Notes on an antibody Fv against the acidic face of NifU

One lysine stands out on the surface studied here: it is the only basic residue in a patch crowded with glutamates and aspartates. The target is nitrogen fixation protein NifU, a scaffold on which iron-sulfur clusters are assembled. The binder is an antibody Fv with a heavy chain (HC) and a light chain (LC), each numbered sequentially.

Target sequence: MDMYAETILEHYRHPHNHGKLAGNVEHRESNPLCGDVITIYLMIENNKVKDVKFVGKGCAISQAATSLLTDEIKGKSLDEIKNLDKQFALELLGVEISAARMKCALLGIKALKLTVYDYLTRQDKTLKEKEFEVEDA

Starting binder: VH: QVQLQQSGAEVMKPGASVKISCKGTGYDGDNYKIEWVKQRPGHGLERIGEIKLKNGKTNYNEKFRGKATFTADKSSKTAYMQLSSLTSEDSAVYYCARLHLVKYALAYWGQGTSVTVSS VL: DVLMTQTPLSLPVSLGDQASISCRSSQSLLSDNGNNYLEWYLQKPGQSPKLLIYKASRRQSGVPDRFSGSGSGTDFTLKISRVEAEDLGVYYCFQTGSTQFTFGGGTKLEIK

A model of the two together, with the target as the first chain:
């Protein structure tokens, strides 16, 4: 088992930033084909992520990718998060992801970007969800 | 596996221009940055600047503004650096490197391109 | 620009020795997310540089555990617990914590 696979298993077994957070926005996403679920909780202050937590269930890929993601986004601006994409998520995992598992790999980043979208639409109702899409998610 | 392949060595006359290529393979997508690095013989590494392949946005070290010009062709995953008005101080090995989006570090390096400027 | 100062410039060692290299930045490299954006690279003769350490203390894939990075803010250290022949070359620190990334001057690890 290579170092990336060991990292995925570690984050699956012992997810970082796991739990609920009494923040100011949350968003739940699911993959209906396999039943994987992720809810992202954010505390946003001054257009930056001050704190992040998640809960979920599903395959090792979806849960580990989300755990890895939450380690990287604390302190990022909302614009930085809006611009995260499929490539960022794949580089978090560091392994090749098959087409069959791609939606699992992208579930967490999809949920995160939609959490930010939900927050921003409180102020600007003209924002389009399309601007926060993740390719193949 | 990710690889960066640079164009071959160049021998140039003073005042000429040269264009060095850096082609990426072993990955999909175009949302990454290519850094360019200079190393004169017997000297350390010096960052020239970067280009983001997706939108062509550049960031130059001010020392190299006007000397180096970056372009990119995202369909072929190739970045280019042109050096203009060559002098003997431009004789160096030039590296391209790719910034890893998560590690935020130069995880992938090209093999280097030697440029020699002689009269 | 962030000035990166490495010491020593040359570090003669015997095989099996512990080696320690210092890198100091003119500005803090500690981000709001708790990461220090400081890397270490090794360049062996005739080769491209290779990433050893990122985010001050995390080892790149394939790097032996005899390499360790430490430090925070402006002061960083690379340690090699037992120097092997393959470790010889020039070590560079590099910061990605500012908009203009900068290298240290390098430290040559060589045999006494």

The lone lysine is target Lys48, and in the starting model LC Asp32 forms a salt bridge with it. The acids draw basic partners: HC Arg98 pairs with target Glu91, while LC Lys55 and LC Arg58 pair with target Glu72. Between them, HC Leu101 and HC Val102 pack on a helix around target Phe88. Every structure here, and every verdict on binding, is a computer prediction that no experiment has checked. Each trial alters the parent, the best design so far, and a variant replaces the parent only if it is predicted to bind better.

Trial 1 makes two changes, HC K103W and LC D32W. In the parent, HC Lys103 hydrogen-bonds to target Tyr4, and LC Asp32 holds target Lys48. The binding call for the pair against the target is a loss, predicted to be large, and the parent stays. The model finds no dependable placement for either tryptophan. A likely factor is charge, since tryptophan cannot pair with Lys48 as aspartate does.

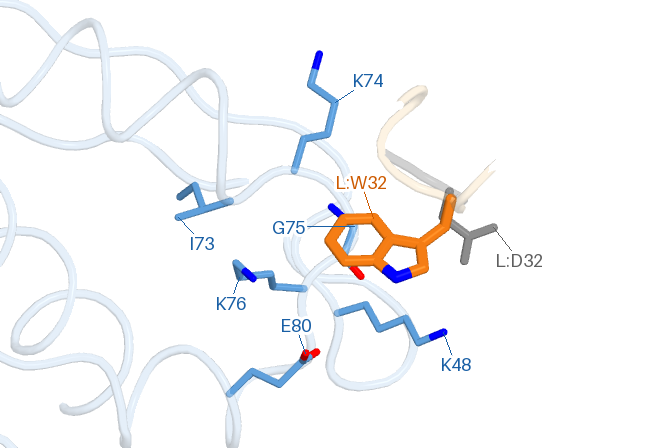
LC D32W, with the old side chain in gray, the new one in orange and target residues including Lys48 and Glu80 in blue, laid onto the earlier design's pose. In every panel, a dashed line is a polar contact in that particular model; the text counts only contacts that most of the models share.

Trial 2 combines HC D28K, HC H100D, LC R58K and LC S61T. HC Asp28 just grazes target Gln87, HC His100 packs on target Glu91, LC Arg58 bridges to Glu72, and LC Ser61 lightly meets target Met3 and Tyr4. Taken together, the changes appear to disfavor binding, with a large predicted drop, so the parent is kept. No new contact can be read with confidence. H100D puts an acid beside Glu91, where repulsion is plausible, but the four effects cannot be separated.

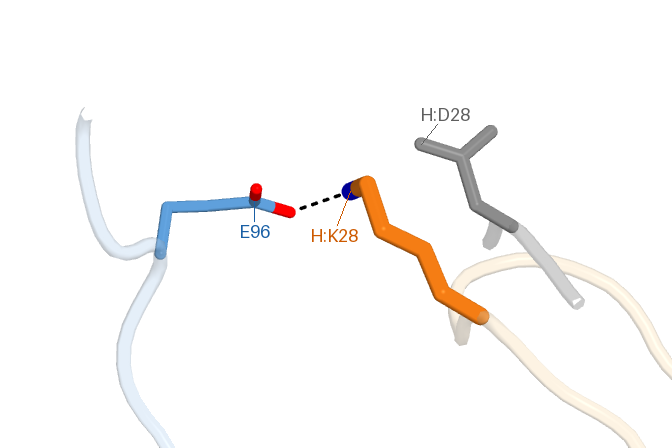
HC D28K, shown with target Glu96.

Trial 3 is a single change, HC H100N, at the residue that packs on Glu91. Carrying H100N, the binder is predicted to be much impaired in binding relative to the parent, which stands. The position of Asn100 is unreliable in the model. Asparagine is smaller than histidine and has no ring, so it may fill this spot less well in this parent.

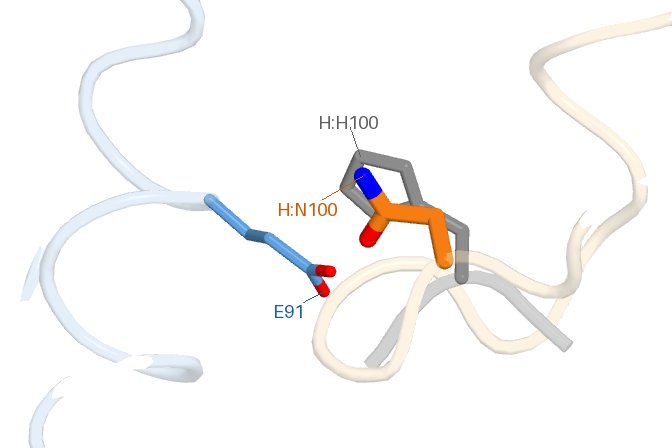
HC H100N, shown with target Glu91.

Trial 4 is LC D32G alone, removing the side chain that pairs with Lys48. The binding call for D32G against the target is a loss, again a large one by prediction, and the parent is unchanged. The model offers no trustworthy contacts for Gly32. Glycine has no charge to offer the lysine, which probably matters here.

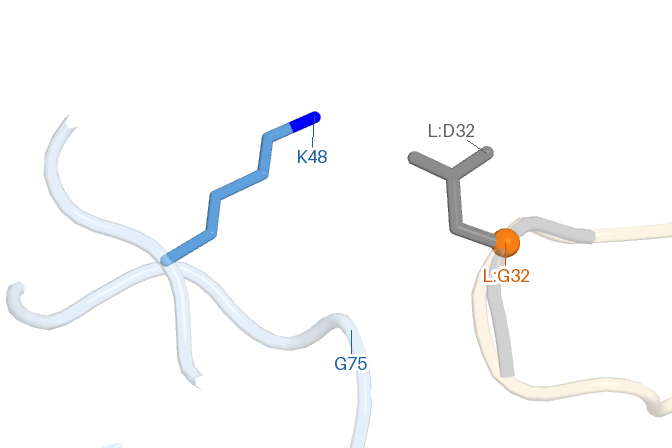
LC D32G, shown with target Lys48 and Gly75, laid onto the earlier design's pose.

Trial 5 is HC L101M. HC Leu101 packs on target Gln87, Phe88 and Glu91, and its backbone hydrogen-bonds to Glu91. Taken on its own, L101M appears to disfavor binding, with a large predicted effect, and is not carried forward. Where Met101 sits is uncertain. Methionine is also hydrophobic, so its longer, more flexible shape is the likelier problem.

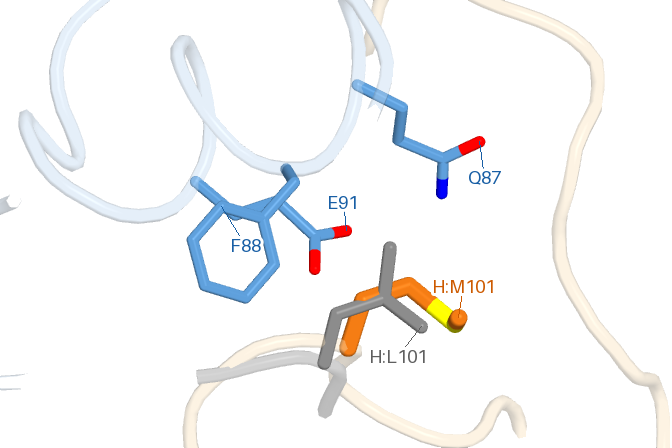
HC L101M, shown with target Gln87, Phe88 and Glu91.

Trial 6 is HC L101F, at the same position with the same starting contacts. Carrying L101F, the binder is predicted to be far worse in binding than the parent, which remains. Phe101 has no settled pose either. Its ring is bulkier than leucine's side chain, and the space may not admit it.

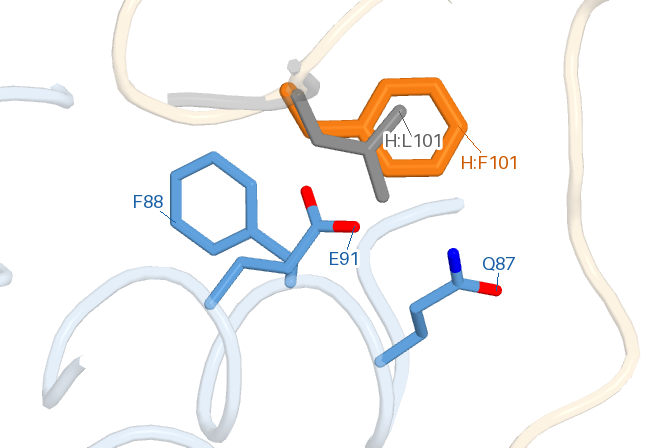
HC L101F, shown with target Gln87, Phe88 and Glu91.

Trial 7 is HC V102I. HC Val102 packs on target Glu72, Phe88, Glu91 and Leu92. The binding call for V102I against the target is a loss, large as predicted, and the parent holds. The modelled Ile102 cannot be placed with confidence. Isoleucine is valine with one more carbon, so a tight fit is a reasonable guess.

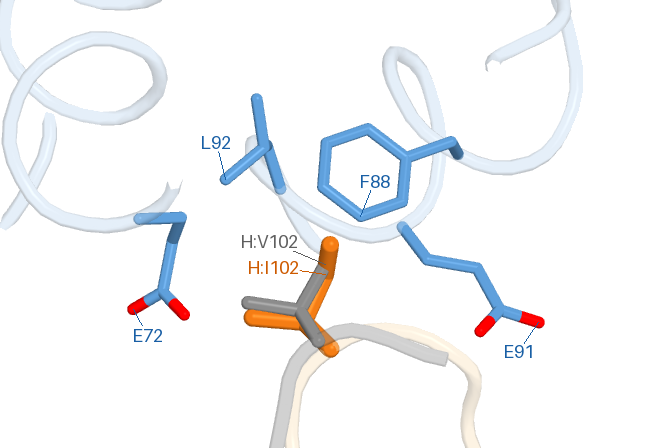
HC V102I, shown with target Glu72, Phe88, Glu91 and Leu92.

Trial 8 is HC K103L, replacing the lysine that hydrogen-bonds to Tyr4. Taken on its own, K103L appears to favor binding, a plain predicted improvement, and it becomes the new parent. Leu103 itself holds no steady contact. Elsewhere, HC Asp28 gains a backbone hydrogen bond to Gln87 and a side-chain one to the backbone of target Ile97, though it now lies near the like charge of target Glu96. HC Asn31 no longer packs on target Asp85, and the LC Asp32 salt bridge to Lys48 is gone. The new Asp28 bonds may help, but the contacts do not show how Leu103 brings them about.

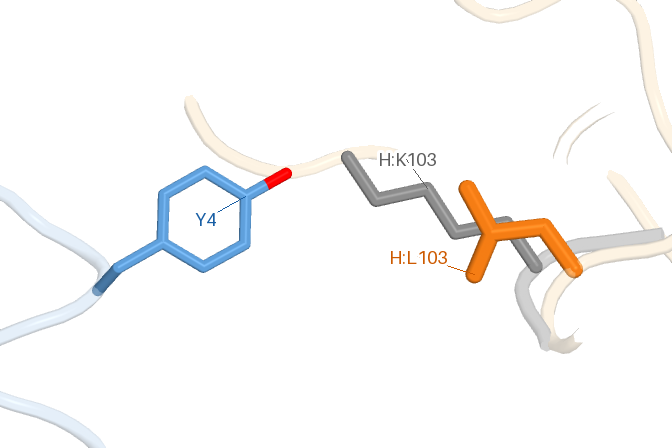
HC K103L, shown with target Tyr4.

Trial 9 makes four changes to this parent: HC G26S, HC Y32Q, HC H100R and LC D32G. HC Gly26 skims Glu96, HC Tyr32 skims Gln87, HC His100 packs on Glu91, and LC Asp32 now reaches Lys48 through a backbone hydrogen bond. Carrying all four, the binder is predicted to be greatly impaired relative to the parent, which is retained. The new contacts are unresolved. Arginine opposite Glu91 looks sensible by charge, yet it does not rescue the set, and no single change can be blamed.

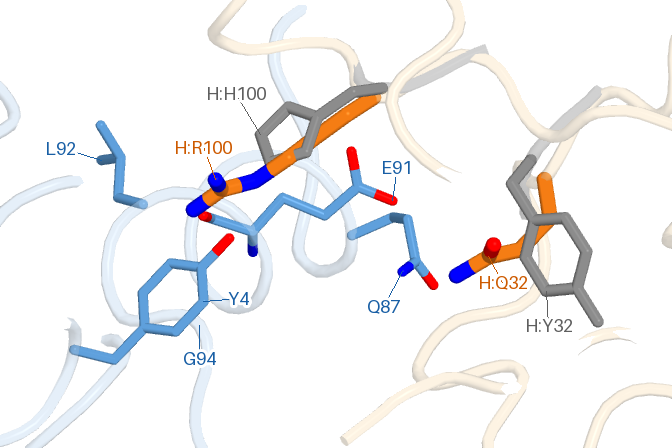
HC H100R and HC Y32Q, shown with target residues including Gln87 and Glu91, laid onto the earlier design's pose.

Trial 10 pairs HC D28A with HC N31I. HC Asp28 has the bonds to Gln87 and Ile97 just described, while HC Asn31 hydrogen-bonds to Asp85, makes a backbone hydrogen bond to Gln87 and packs on it. The binding call for the pair against the target is a loss, a large one in the prediction, and neither is kept. The model does not settle either new residue. Both replacements are nonpolar, so side-chain hydrogen bonds at both positions are given up.

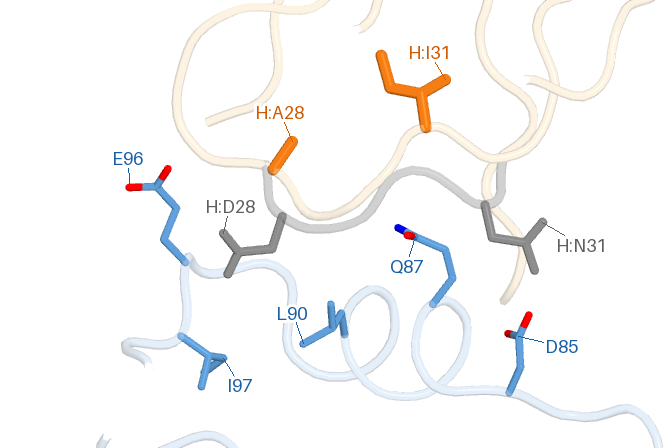
HC D28A and HC N31I, shown with target residues including Asp85, Gln87 and Ile97, laid onto the earlier design's pose.

Trial 11 returns to HC H100N, now in the Leu103 parent, where HC His100 still packs on Glu91. Taken on its own, H100N appears to disfavor binding here too, by a large predicted margin, and the parent stays. Asn100 again lacks a reliable pose. The smaller side chain remains a possible reason.

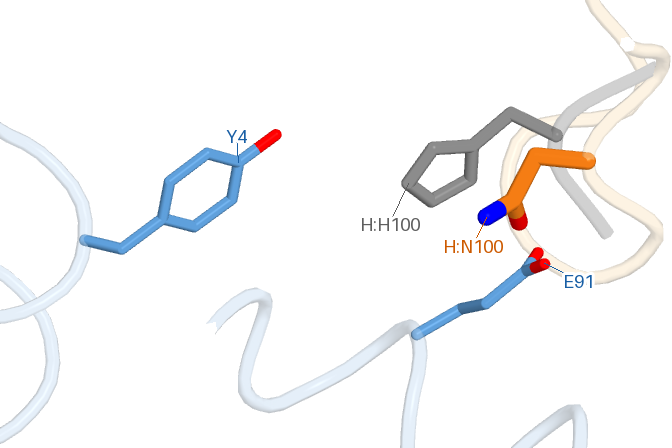
HC H100N, shown with target Tyr4 and Glu91, laid onto the earlier design's pose.

Trial 12 joins HC D28S and HC L101V. HC Asp28 bonds to Gln87 and Ile97 but sits near Glu96; HC Leu101 packs on Gln87, Phe88 and Glu91. Carrying both, the binder is predicted to be plainly improved in binding over the parent, and it takes that place. Ser28 keeps both hydrogen bonds and packs on target Leu90, and Val101 keeps its predecessor's contacts. LC Asp32 loses its bond to Lys48 and LC Lys55 its salt bridge to Glu72. Removing a negative charge from beside Glu96 may help, though the pair does not isolate it.

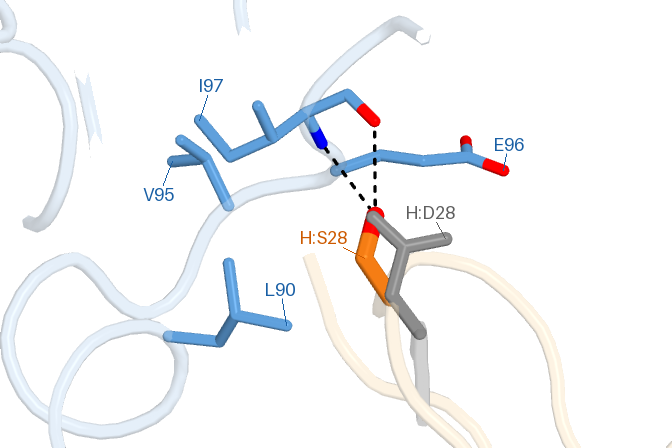
HC D28S, shown with target Leu90, Val95, Glu96 and Ile97.

Trial 13 makes HC G26K and HC D30Q. HC Gly26 brushes target Gly94, Val95 and Glu96, and HC Asp30 has a backbone hydrogen bond to Gln87. The binding call for the two against the target is a loss, predicted as large, so the parent remains. Lys26 only skims Glu96 and Gln30 holds nothing steadily. HC Tyr32 now packs on Gln87 and LC Lys55 regains Glu72, but Ser28 loses Ile97, HC Lys54 loses its salt bridge with target Glu135, and HC Tyr108 loses a hydrogen bond to Tyr4. The lost polar contacts plausibly outweigh the gains.

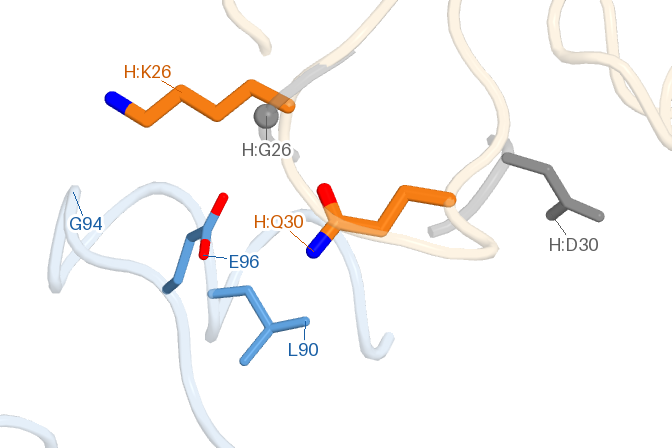
HC G26K and HC D30Q, shown with target Leu90, Gly94 and Glu96, the old binder laid onto the new pose.

Trial 14 brings together HC H100N, HC L103K, LC Q100P and LC F101Y. HC His100 packs on Glu91; the other three old residues have no steady target contact. Taken together, the changes appear to favor binding, a plain predicted gain, and the result is the new parent. Asn100 still packs on Glu91, and the other three still touch nothing steadily, so the contacts do not explain the gain. Position 103 is lysine once more, and H100N, a loss alone in two earlier parents, is accepted in this company.

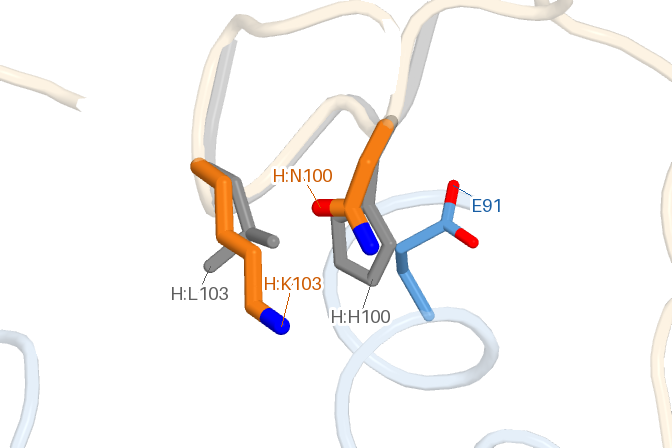
HC H100N and HC L103K, shown with target Glu91.

Trial 15 is HC V101P. HC Val101 packs on Gln87 and Glu91 and makes a backbone hydrogen bond to Glu91. Carrying V101P, the binder is predicted to be far poorer in binding than the parent, which is kept. Pro101 cannot be placed reliably. Proline is rigid and its backbone has fewer hydrogen-bonding options, a poor match for a residue that uses its backbone.

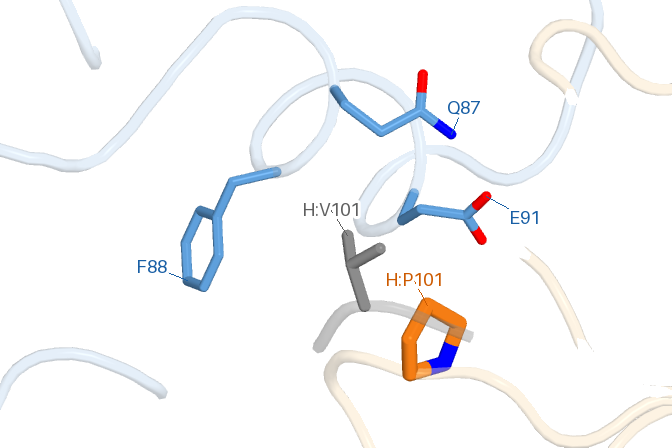
HC V101P, shown with target Gln87, Phe88 and Glu91.

Trial 16 makes HC S28H, HC G29V, HC K54G and HC Y108D. HC Ser28 bonds to Gln87 and Ile97 and packs on Leu90, HC Gly29 grazes Gln87 and Leu90, HC Lys54 bridges to Glu135, and HC Tyr108 grazes Tyr4 and Glu91. The binding call for the set against the target is a loss, large by prediction, and the parent stays. The binder shifts on the target. His28 packs on Leu90, Glu96 and Ile97 and HC Tyr27 gains Glu91, but Asp30, Asn31 and Val101 lose hydrogen bonds and Gly54 cannot replace the lysine's charge. That missing charge is one likely cost among several.

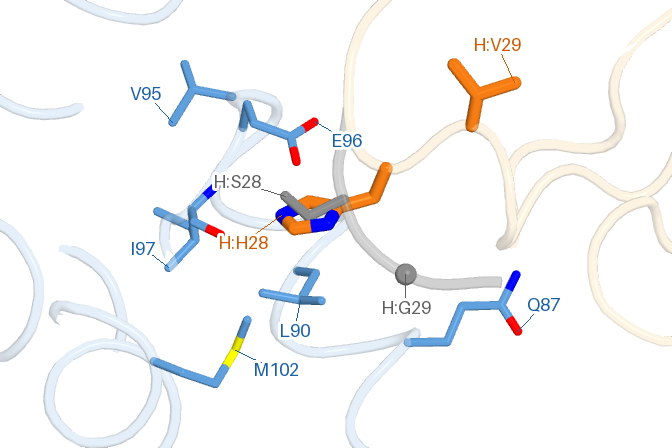
HC S28H and HC G29V, shown with target residues including Gln87, Leu90, Glu96 and Ile97.

Trial 17 makes HC G26N, HC S28H, HC G29L and HC N31H. Gly26 and Gly29 make only slight contact, while Ser28 and Asn31 carry the hydrogen bonds already described. Taken together, the changes appear to disfavor binding, with a large predicted loss, and the parent is retained. Leu29 packs on Gln87 and Leu90, and His31 bonds to Asp85 and Glu135. But His28 only packs on Glu96, its bonds to Gln87 and Ile97 gone, and HC Asp30 drifts near the like charge of Glu135. Losing those bonds may outweigh the added packing.

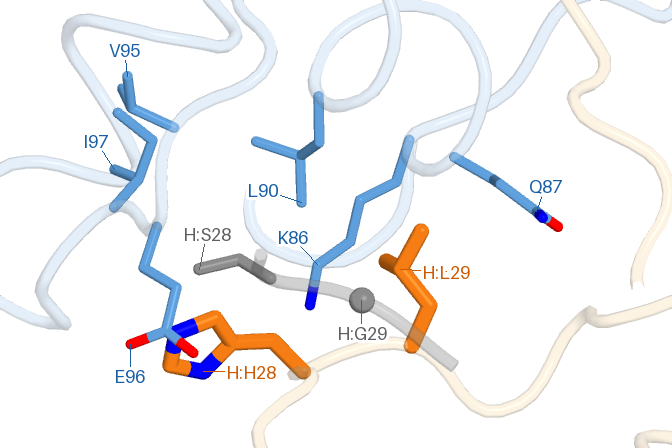
HC S28H and HC G29L, shown with target residues including Gln87, Leu90, Glu96 and Ile97.

The best design overall is the one from trial 14, predicted to bind far better than the starting binder.

Final binder: VH: QVQLQQSGAEVMKPGASVKISCKGTGYSGDNYKIEWVKQRPGHGLERIGEIKLKNGKTNYNEKFRGKATFTADKSSKTAYMQLSSLTSEDSAVYYCARLNVVKYALAYWGQGTSVTVSS VL: DVLMTQTPLSLPVSLGDQASISCRSSQSLLSDNGNNYLEWYLQKPGQSPKLLIYKASRRQSGVPDRFSGSGSGTDFTLKISRVEAEDLGVYYCFQTGSTPYTFGGGTKLEIK

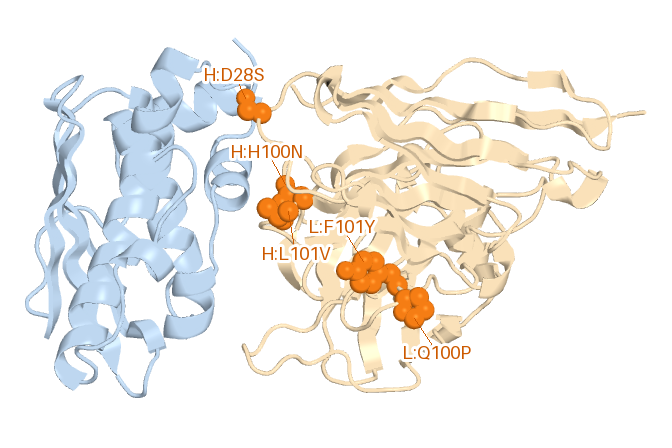
The whole final complex, with the target in pale blue, the binder in pale orange and the side chains that differ from the start as orange spheres.

What does this target want? The predictions favor basic side chains facing its acids: HC Lys54 for Glu135 and HC Arg98 for Glu91, though Arg98 is never varied. They favor a small polar residue at HC 28, where serine meets Gln87, Leu90 and Ile97; lysine, alanine and histidine appear there only in losing sets. HC Asp30 and Asn31 are best kept for their bonds to Gln87 and Asp85, with the same caution about grouped changes. HC 101 suits a compact aliphatic residue, leucine or valine, and not methionine, phenylalanine or proline; HC 102 favors valine over isoleucine. HC 100 depends on its surroundings, and HC 103 accepts lysine or leucine. LC Asp32 is worth keeping, since glycine alone loses, although its link to Lys48 is absent from the final model. LC Asn33, hydrogen-bonded to target Glu80, is untested. Above all, avoid placing new acids near the target's glutamates, and avoid extra bulk where the fit already looks close.